The target was the 3-hydroxyacyl-CoA dehydrogenase C-terminal domain-containing protein from Bacteroidota.

Target sequence: MLVLVITNDALREELLACAPADDSVHFNFIQHPGHYQGSAAPDACIDLLFDNTTDRINWLNGLGSPLVVINAVAATLAGTDAGFVRINGWPGFLRRPLMEAAAVNESNRNKAEELFVLLGRKAEWVPDISGFLTARVVASIINEAFFALEENISTEQEIDTAMKLGTNYPFGPFEWSEKIGLAAVYSLLAGLEKEESRYTPCKLLEKKALI

Starting binder: MKKIDIDEDFIIRLFRSFLKFLKKNAGKSTPEIAEKVTAKFKKLIESMRDNNKEYYKVFKYVYKFINGKDFDFYK

The two are predicted to dock like this:
């Protein structure tokens, strides 16, 4: 099985973190579509650097791969291509043995599950919504931590420490924001705010994300 | 295709309540705060488990995704 992966070094390491040794699967890692030199369509493509542009969508569709998986947390399939499979590939999440995913049709879902097994993952299927379930929750926790920081409740370090000790999560909210990238968190919240005001980004979060 | 019903609002409110609790306890030592935070979080999870099974399902899902293991209330 030949799998084309569009990725950077960090996300490549995360993608392979749970992968068993398996000589039946061959990965071709590239950092940009223009680096692809294949003459035959790959059996699958994983675009971890998907940018939700018309050019990228057209390139992926022209590839001829029977399965296209995109790392798209804020963007939905309704706004891209219903033939793709979305995954939650935020930094720190991609390395998990569970793959939070969305697909429109059952055939693509089944192909994606077979691919995820080769990567050492089980799919957790959710509706095709912006932020899936987990990214909505994490972004909202980060947002609430920024509101607490604005109110001078405590320091970032103290909030992160208390949250980790109290919840048994691997990271506190400010540590998560650094791993994910605050711009990505802000972008998701700003998009969700258009649907519901409870996602209104904290002004301090917005200010720090835009720097 | 298995559909997960998503209503994350209760989980957001749970963490909001918990952050307000941190505000109420500002100025206390980190170990004392951690004990009170753990006790508060466990009470909130108990209330969710007993009174809102749909929210409890969402909480367990997020916990499993983030931690890579099932939530065990009694640990």
């Amino acid at each position: 099985m030949l799998v084309l992966v569009i990725t950077n070094d960090a996300l490549r390491e995360e993608l392979l973190a749970c992968a068993p040794a398996d000589d039946s699967v061959h990965f071709n890692f590239i950092q940009h579509p223009g680096h692809y030199q294949g003459s035959a369509a790959p059996d699958a493509c994983i675009d971890l650097l998907f940018d939700n542009t018309t050019d990228r969508i057209n390139w992926l569709n022209g590839l001829g791969s029977p399965l296209v998986v995109i790392n798209a947390v804020a963007a939905t399939l309704a706004g891209t291509d219903a033939g793709f499979v979305r995954i939650n590939g935020w930094p720190g999440f991609l390395r998990r043995p569970l793959m939070e995913a969305a697909a429109v049709n059952e055939s693509n879902r089944n192909k994606a599950e077979e691919l995820f097994v080769l990567l050492g993952r089980k799919a957790e299927w959710v509706p095709d919504i912006s932020g899936f379930l987990t990214a909505r929750v994490v972004a909202s926790i980060i947002n609430e931590a920024f509101f607490a920081l604005e109110e001078n409740i405590s320091t970032e370090q103290e909030i992160d420490t208390a949250m980790k000790l109290g919840t048994n999560y691997p990271f506190g909210p400010f540590e998560w924001s650094e791993k994910i990238g605050l711009a990505a968190v802000y972008s998701l919240l700003a998009g969700l705010e258009k649907e519901e005001s409870r996602y209104t980004p904290c002004k301090l979060l917005e200010k720090k994300a835009l720097i | 295709m298995k559909k997960i019903d998503i209503d994350e609002d209760f989980i957001i409110r749970l963490f909001r309540s918990f952050l307000k609790f941190l505000k109420k306890n500002a100025g206390k030592s980190t170990p004392e705060i951690a004990e009170k935070v753990t006790a508060k979080f466990k009470k909130l999870i108990e209330s969710m488990r007993d009174n809102n099974k749909e929210y409890y399902k969402v909480f367990k899902y997020v916990y499993k995704f983030i931690n890579g293991k099932d939530f065990d209330f009694y640990k």

Nothing was measured in a lab; every structure and effect on binding here was a computed prediction.

The first candidate changed the binder's Glu8 to Asp and Asp9 to Lys, and under these replacements predicted affinity went up. The shorter Asp8, in helix 1, gave up a salt bridge to the target's Arg136 but kept one to Arg198 and a hydrogen bond to Tyr199. Lys9 still lay against Arg198, though without the old charge pairing. Losing salt bridges did not explain the gain, but both replacements were carried forward in the current lead.

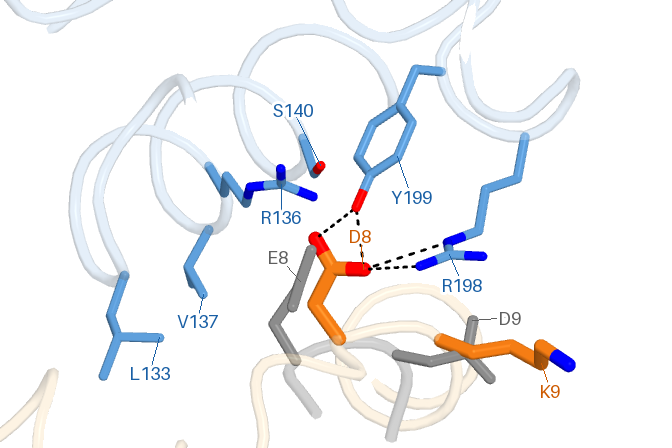
Glu8 to Asp and Asp9 to Lys near Arg136, Arg198 and Tyr199, with old side chains gray, new ones orange and target residues blue. These views use one predicted model apiece and draw its polar contacts as dashes; some don't hold up in repeat predictions, and the text doesn't count them.

For Leu19 to Glu with Val62 to Phe, the modelled outcome was a large loss of engagement. Leu19 had rested on the target's Glu144 and Ala148, and Val62, in helix 3, on Thr134 and Val137. The candidate could not be placed reliably on the target, so its contacts were unknown. An acid beside Glu144 may have been repelled, or the larger ring at 62 may not have fitted. Both were discarded.

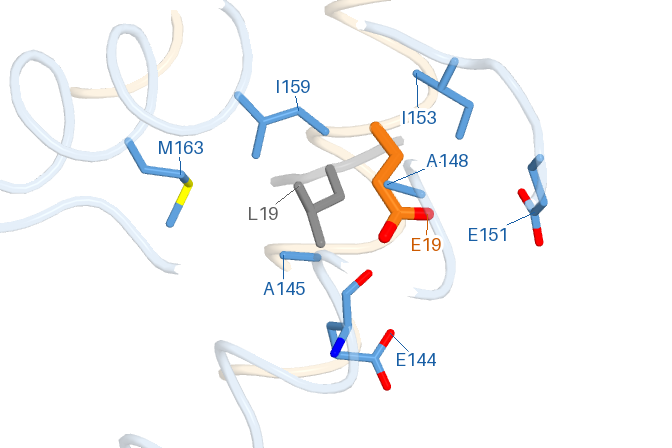
Leu19 to Glu, with the target's Glu144, Ala148 and Met163.

Compared with the current lead, the binder carrying Leu19 to Phe and Phe65 to Gln showed a gain in predicted affinity. Phe19 stayed against the target's Glu144 and reached Ala145 and Met163, plausibly filling a largely nonpolar patch better than leucine. In helix 3, Gln65 kept Thr134 but let go of Phe93, Leu98 and Glu100, while the neighboring Ile66 picked up the target's Val138. Neither replacement could be credited alone, and both were kept.

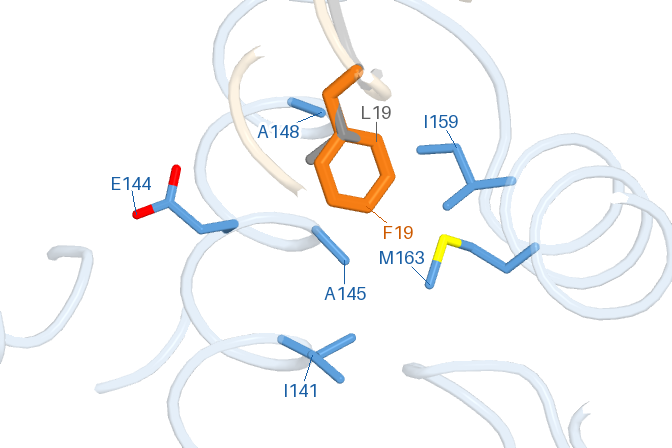
Leu19 to Phe, with the target's Glu144, Ala145 and Met163.

Under Phe15 to His and Lys75 to Asp, computed affinity rose. Phe15 had sat among the target's Ile141, Met163, Thr167 and Tyr169. Histidine held on to Ile141 and formed a hydrogen bond with Tyr169, while the binder's Phe18 met Thr167. A smaller, polar ring may have suited a site bordered by a tyrosine hydroxyl. Position 75, at the binder's tail, made no lasting contact either way, although its charge reversal could have mattered. The pair joined the current lead.

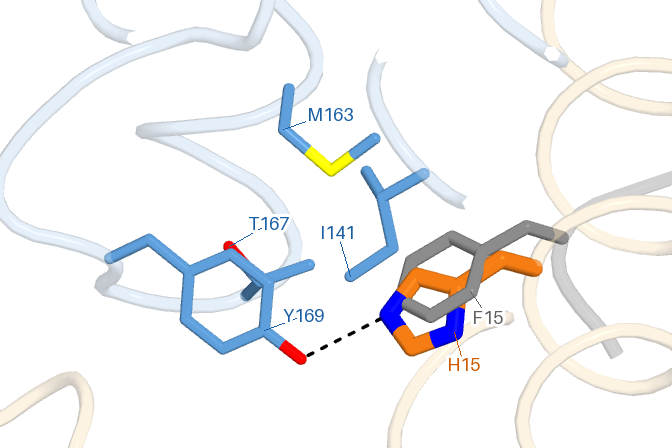
Phe15 to His among the target's Ile141, Met163, Thr167 and Tyr169.

The predicted result of Tyr63 to Leu with Ile66 to Asp was a steep loss. Leu63 leaned on the target's Tyr169, as tyrosine had. Ile66, however, had filled a hydrophobic pocket lined by Phe93, Val138, Tyr169 and Trp176, with a backbone hydrogen bond to Arg96. Asp66 only grazed Arg95 and Phe171, and the whole binder shifted. The cost of burying a charge was the likeliest cause, and the current lead stood.

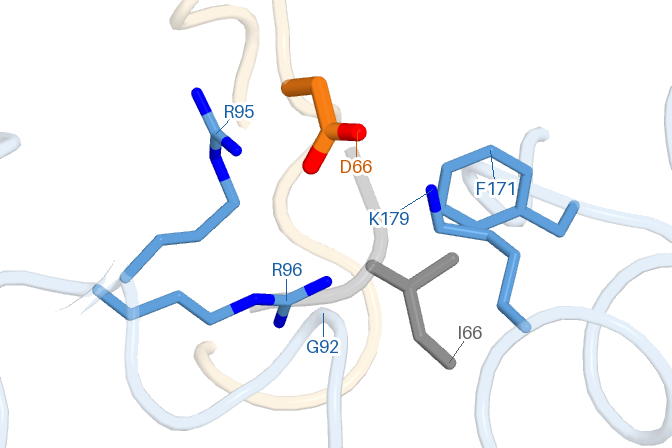
Ile66 to Asp near the target's Arg95, Arg96 and Phe171, with the old binder laid onto the new pose.

Against the current lead, a candidate with Lys9 to Asp and Asn67 to His showed a large drop in expected affinity. Restoring Asp9 removed a positive charge from beside the target's Arg198, but the original salt bridge did not return. His67 stayed on Tyr169 while losing asparagine's hydrogen bond to the backbone of Asn168. These modest changes did not account for so large a fall. Neither replacement was kept.

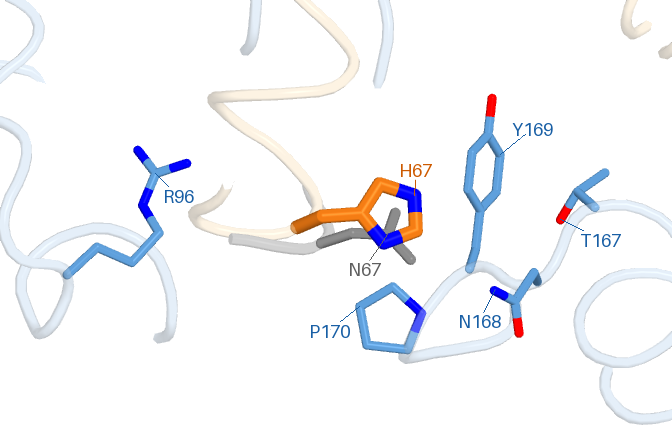
Asn67 to His beside the target's Asn168 and Tyr169.

With Asp7 to Asn and Phe41 to Leu, predicted affinity went down. Loop position 7 had no persistent contact before or after. Phe41, in helix 2, had covered the target's Gly166 and Thr167, which the smaller leucine hardly reached, and the binder's Thr38 lost a hydrogen bond to the target's Leu165 backbone. Looser packing along this edge may have contributed in this design. The candidate was set aside.

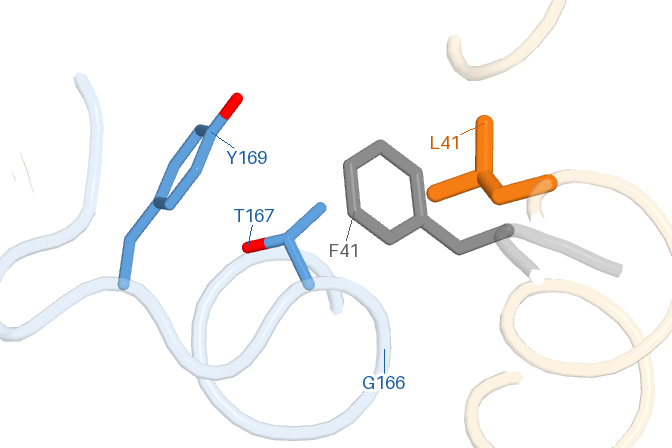
Phe41 to Leu, facing the target's Gly166, Thr167 and Tyr169.

The computed outcome of Ile12 to His and Tyr63 to Phe was essentially no change. Ile12 had packed against the target's Ser140; histidine hydrogen-bonded to that serine instead and touched Val137. Phe63 kept the contact with Tyr169, suggesting that it did not need the binder's hydroxyl. Both positions seemed to tolerate these swaps, unless opposing effects cancelled, and the current lead remained.

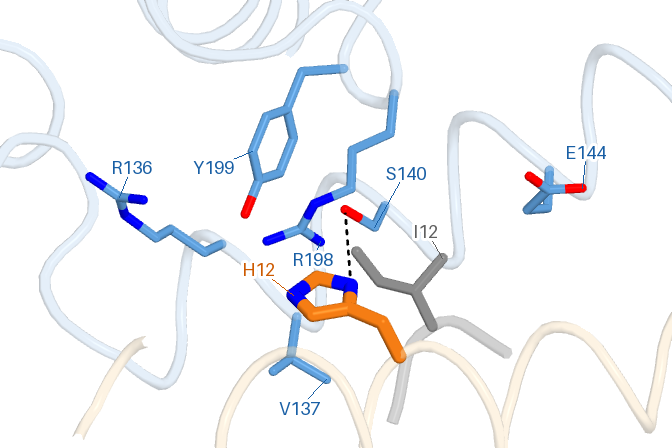
Ile12 to His near the target's Val137 and Ser140.

The binder carrying Asp7 to Ser alone showed about the same predicted affinity as the current lead. Neither side chain had a steady partner on the target, so the acid appeared dispensable. The binder's Lys9 no longer sat close to the like-charged Arg198 of the target, without evident benefit. Asp7 stayed.

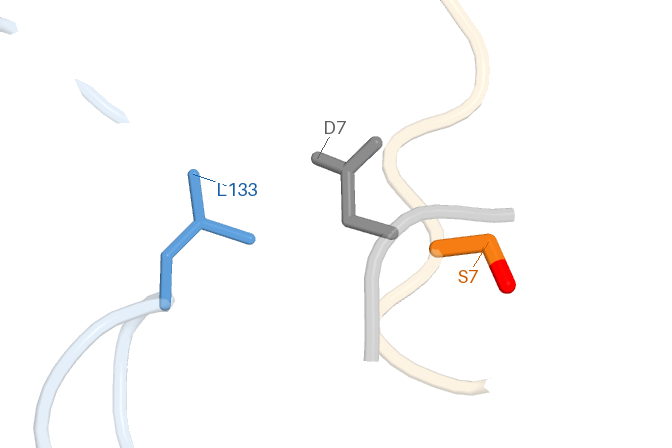
Asp7 to Ser, with the target's Leu133.

Under Tyr63 to Pro and Ile66 to Val, modelled affinity fell sharply. No dependable binding position emerged to compare with Tyr63's contact on the target's Tyr169 or Ile66's fit in the pocket. Proline lacks the backbone hydrogen that helices rely on and may have distorted helix 3, while the shorter valine may have left the pocket underfilled. Both were dropped.

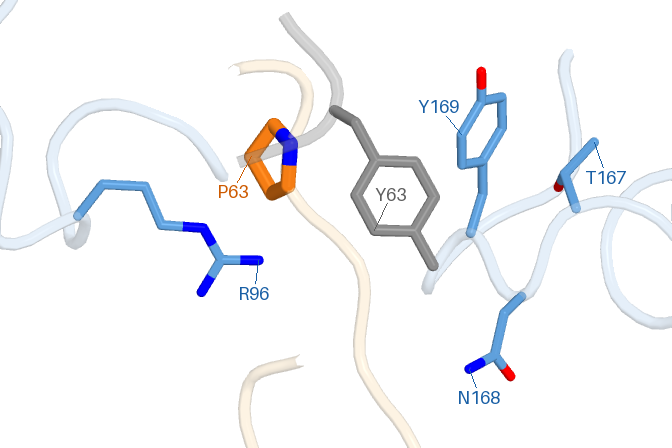
Tyr63 to Pro near the target's Asn168 and Tyr169, with the variant laid onto the earlier design's pose.

For Leu22 to Asn with Tyr61 to His, the predicted outcome was a loss. Asn22 still touched the target's Ala162, but offered a polar amide to a methyl group. His61 preserved tyrosine's hydrogen bond to Glu100 and its contact with Leu133, yet no longer reached the strand residues Leu98 and Glu124. Either the added polarity or the smaller ring could have been responsible, and the current lead was unchanged.

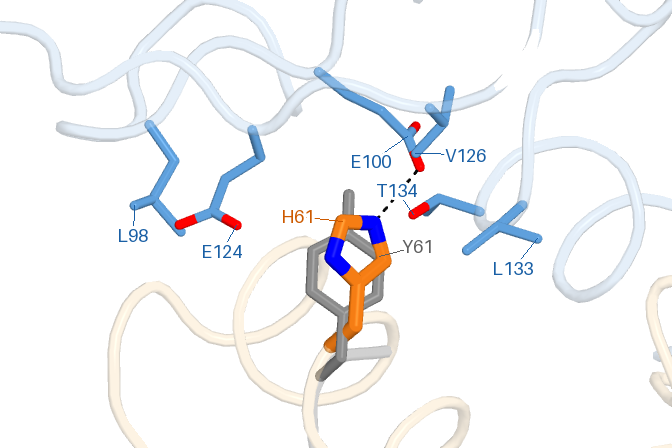
Tyr61 to His among the target's Leu98, Glu100, Glu124 and Leu133.

Relative to the current lead, the candidate with Gln65 to Met and Ile66 to Leu lost predicted affinity. Met65 kept the target's Thr134 but traded a hydrogen bond with the Leu98 backbone for packing on that residue. Leu66 remained in the pocket without reaching Trp176. Leucine is as large as isoleucine but branches differently, so shape may have mattered here as well as hydrophobicity, though the change at 65 could have shared the blame. Neither went forward.

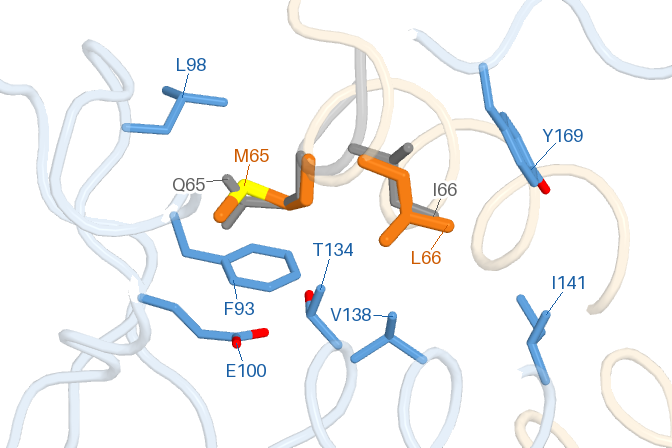
Ile66 to Leu and Gln65 to Met, with the target's Phe93, Leu98, Thr134 and Val138.

Under Phe41 to Tyr alone, expected affinity declined. The tyrosine kept the target's Thr167 and gained a hydrogen bond to Tyr169, but left Gly166. Elsewhere, the binder's Gln65 and Asn67 lost hydrogen bonds to the backbone of the target's Arg96 and Asn168, respectively. Accommodating the hydroxyl may have disturbed more than the new bond repaid. Phe41 was retained.

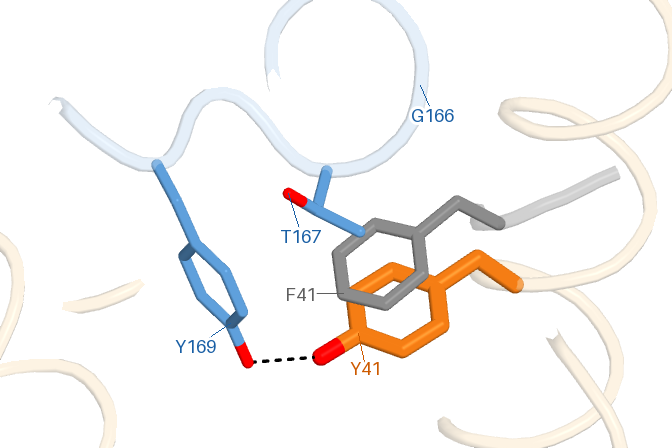
Phe41 to Tyr beside the target's Gly166, Thr167 and Tyr169.

The modelled outcome of Phe18 to Leu was an improvement. Phe18 had spanned the target's Met163, Gly166 and Thr167, whereas leucine touched only Met163. The binder's Thr38 now packed on Gly166 and hydrogen-bonded to its backbone rather than to that of Leu165. The smaller side chain may have let helix 2 settle more comfortably on the target. As the only replacement, it earned the credit and entered the current lead.

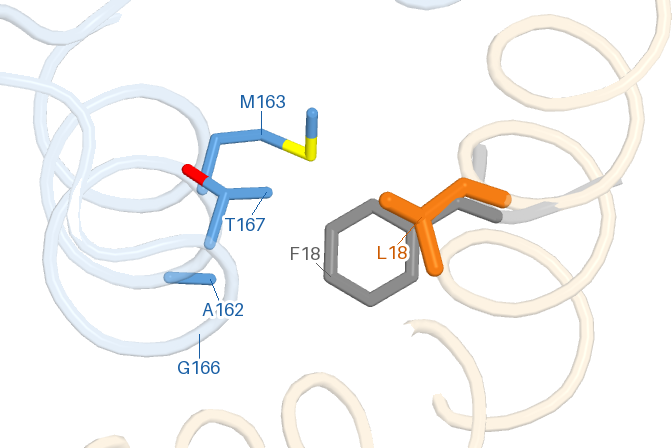
Phe18 to Leu, with the target's Met163, Gly166 and Thr167.

Beside this new current lead, the binder with Asp8 to Ser and Lys23 to Thr showed no real change in computed affinity. Ser8 lost the salt bridge to the target's Arg198 and the hydrogen bond to Tyr199. Thr23 lost the salt bridge to Glu151 but packed on Ala148, Glu151 and Ile153. The binder's Asp5 meanwhile paired with the target's Arg136, perhaps compensating. The old charge pairs seemed replaceable, but the candidate was not adopted.

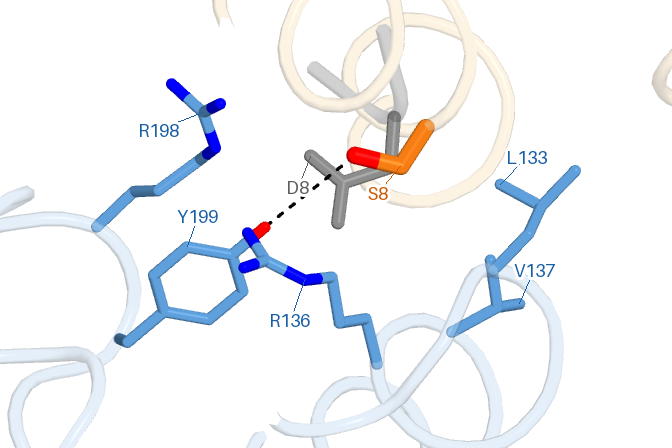
Asp8 to Ser near the target's Arg136, Arg198 and Tyr199.

With His15 to Asn and Ile66 to Asp, predicted affinity plunged. Asn15 kept the target's Ile141 but lost both packing and hydrogen bonding with Tyr169. Asp66 retained the backbone bond to Arg96 and none of the pocket contacts. Both candidates containing Asp66 had fared very poorly, with different companion replacements, which pointed to a mismatch between the charge and its nonpolar surroundings. The pair was discarded.

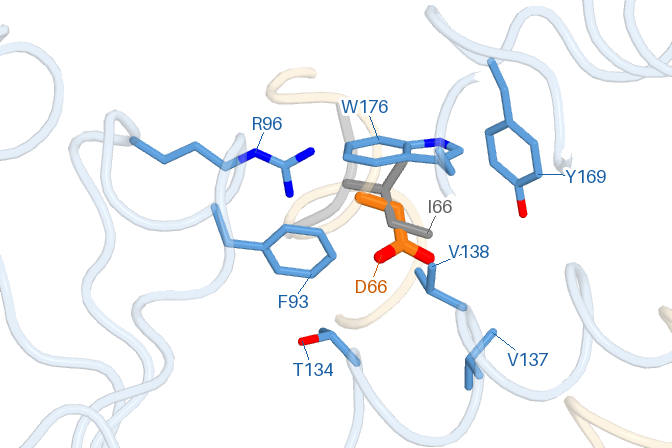
Ile66 to Asp, with the target's Phe93, Arg96, Val138, Tyr169 and Trp176.

The predicted effect of Ile4 to Gly with Phe41 to Leu was little or no change. Ile4 had only brushed the target's Val126, Pro127 and Leu133, and glycine made no lasting contact. Leu41 kept Thr167 but lost Tyr169, while the binder's Met1 formed a backbone hydrogen bond with the target's Trp125. Leu41 had earlier accompanied a loss, so its effect may have depended on Leu18 or on the companion replacement. The current lead stayed.

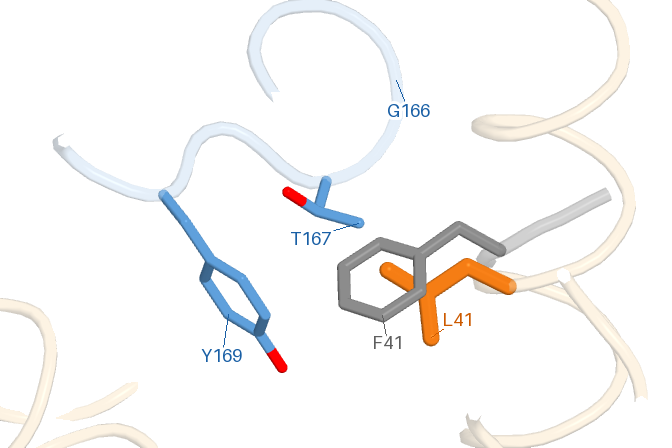
Phe41 to Leu near the target's Thr167 and Tyr169.

The best design overall was therefore the one that introduced Leu18, and it also carried Asp8, Lys9, His15, Phe19, Gln65 and Asp75. Its interface was modelled with confidence, and its predicted binding was far better than the starting binder's.

Final binder: MKKIDIDDKFIIRLHRSLFKFLKKNAGKSTPEIAEKVTAKFKKLIESMRDNNKEYYKVFKYVYKQINGKDFDFYD

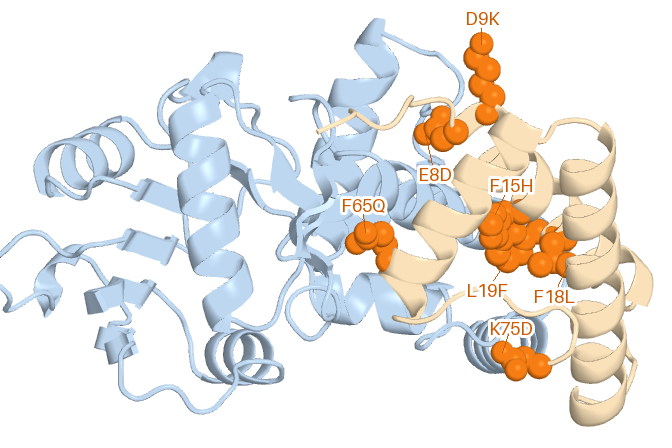
The whole final complex, with the target pale blue, the binder pale orange and side chains that differ from the start as orange spheres.

For this target, the predictions favored an interface carried by helices 1 and 3, with helix 2 along the edge. In helix 3, they favored isoleucine at 66 in the target's Phe93, Val138, Tyr169 and Trp176 pocket, supported by Tyr61 at Glu100, a compact Val62, a ring at 63, Gln65 and Asn67. In helix 1, they favored histidine at 15 to bond with the target's Tyr169, leucine at 18 on Met163, and an aromatic at 19 across Ala145 and Met163. Helix 2 did well with Thr38 at the target's Gly166 and a nonpolar residue at 41. Many of these preferences came from paired replacements and remained inferences.

Binder positions 4, 7 and 12 and the salt bridges at 8 and 23 looked more forgiving. The predictions argued most clearly against a charge at 66 and tyrosine at 41, and more tentatively against an acid at 19, extra bulk at 62, proline in helix 3, and the combination of Asp9 with His67.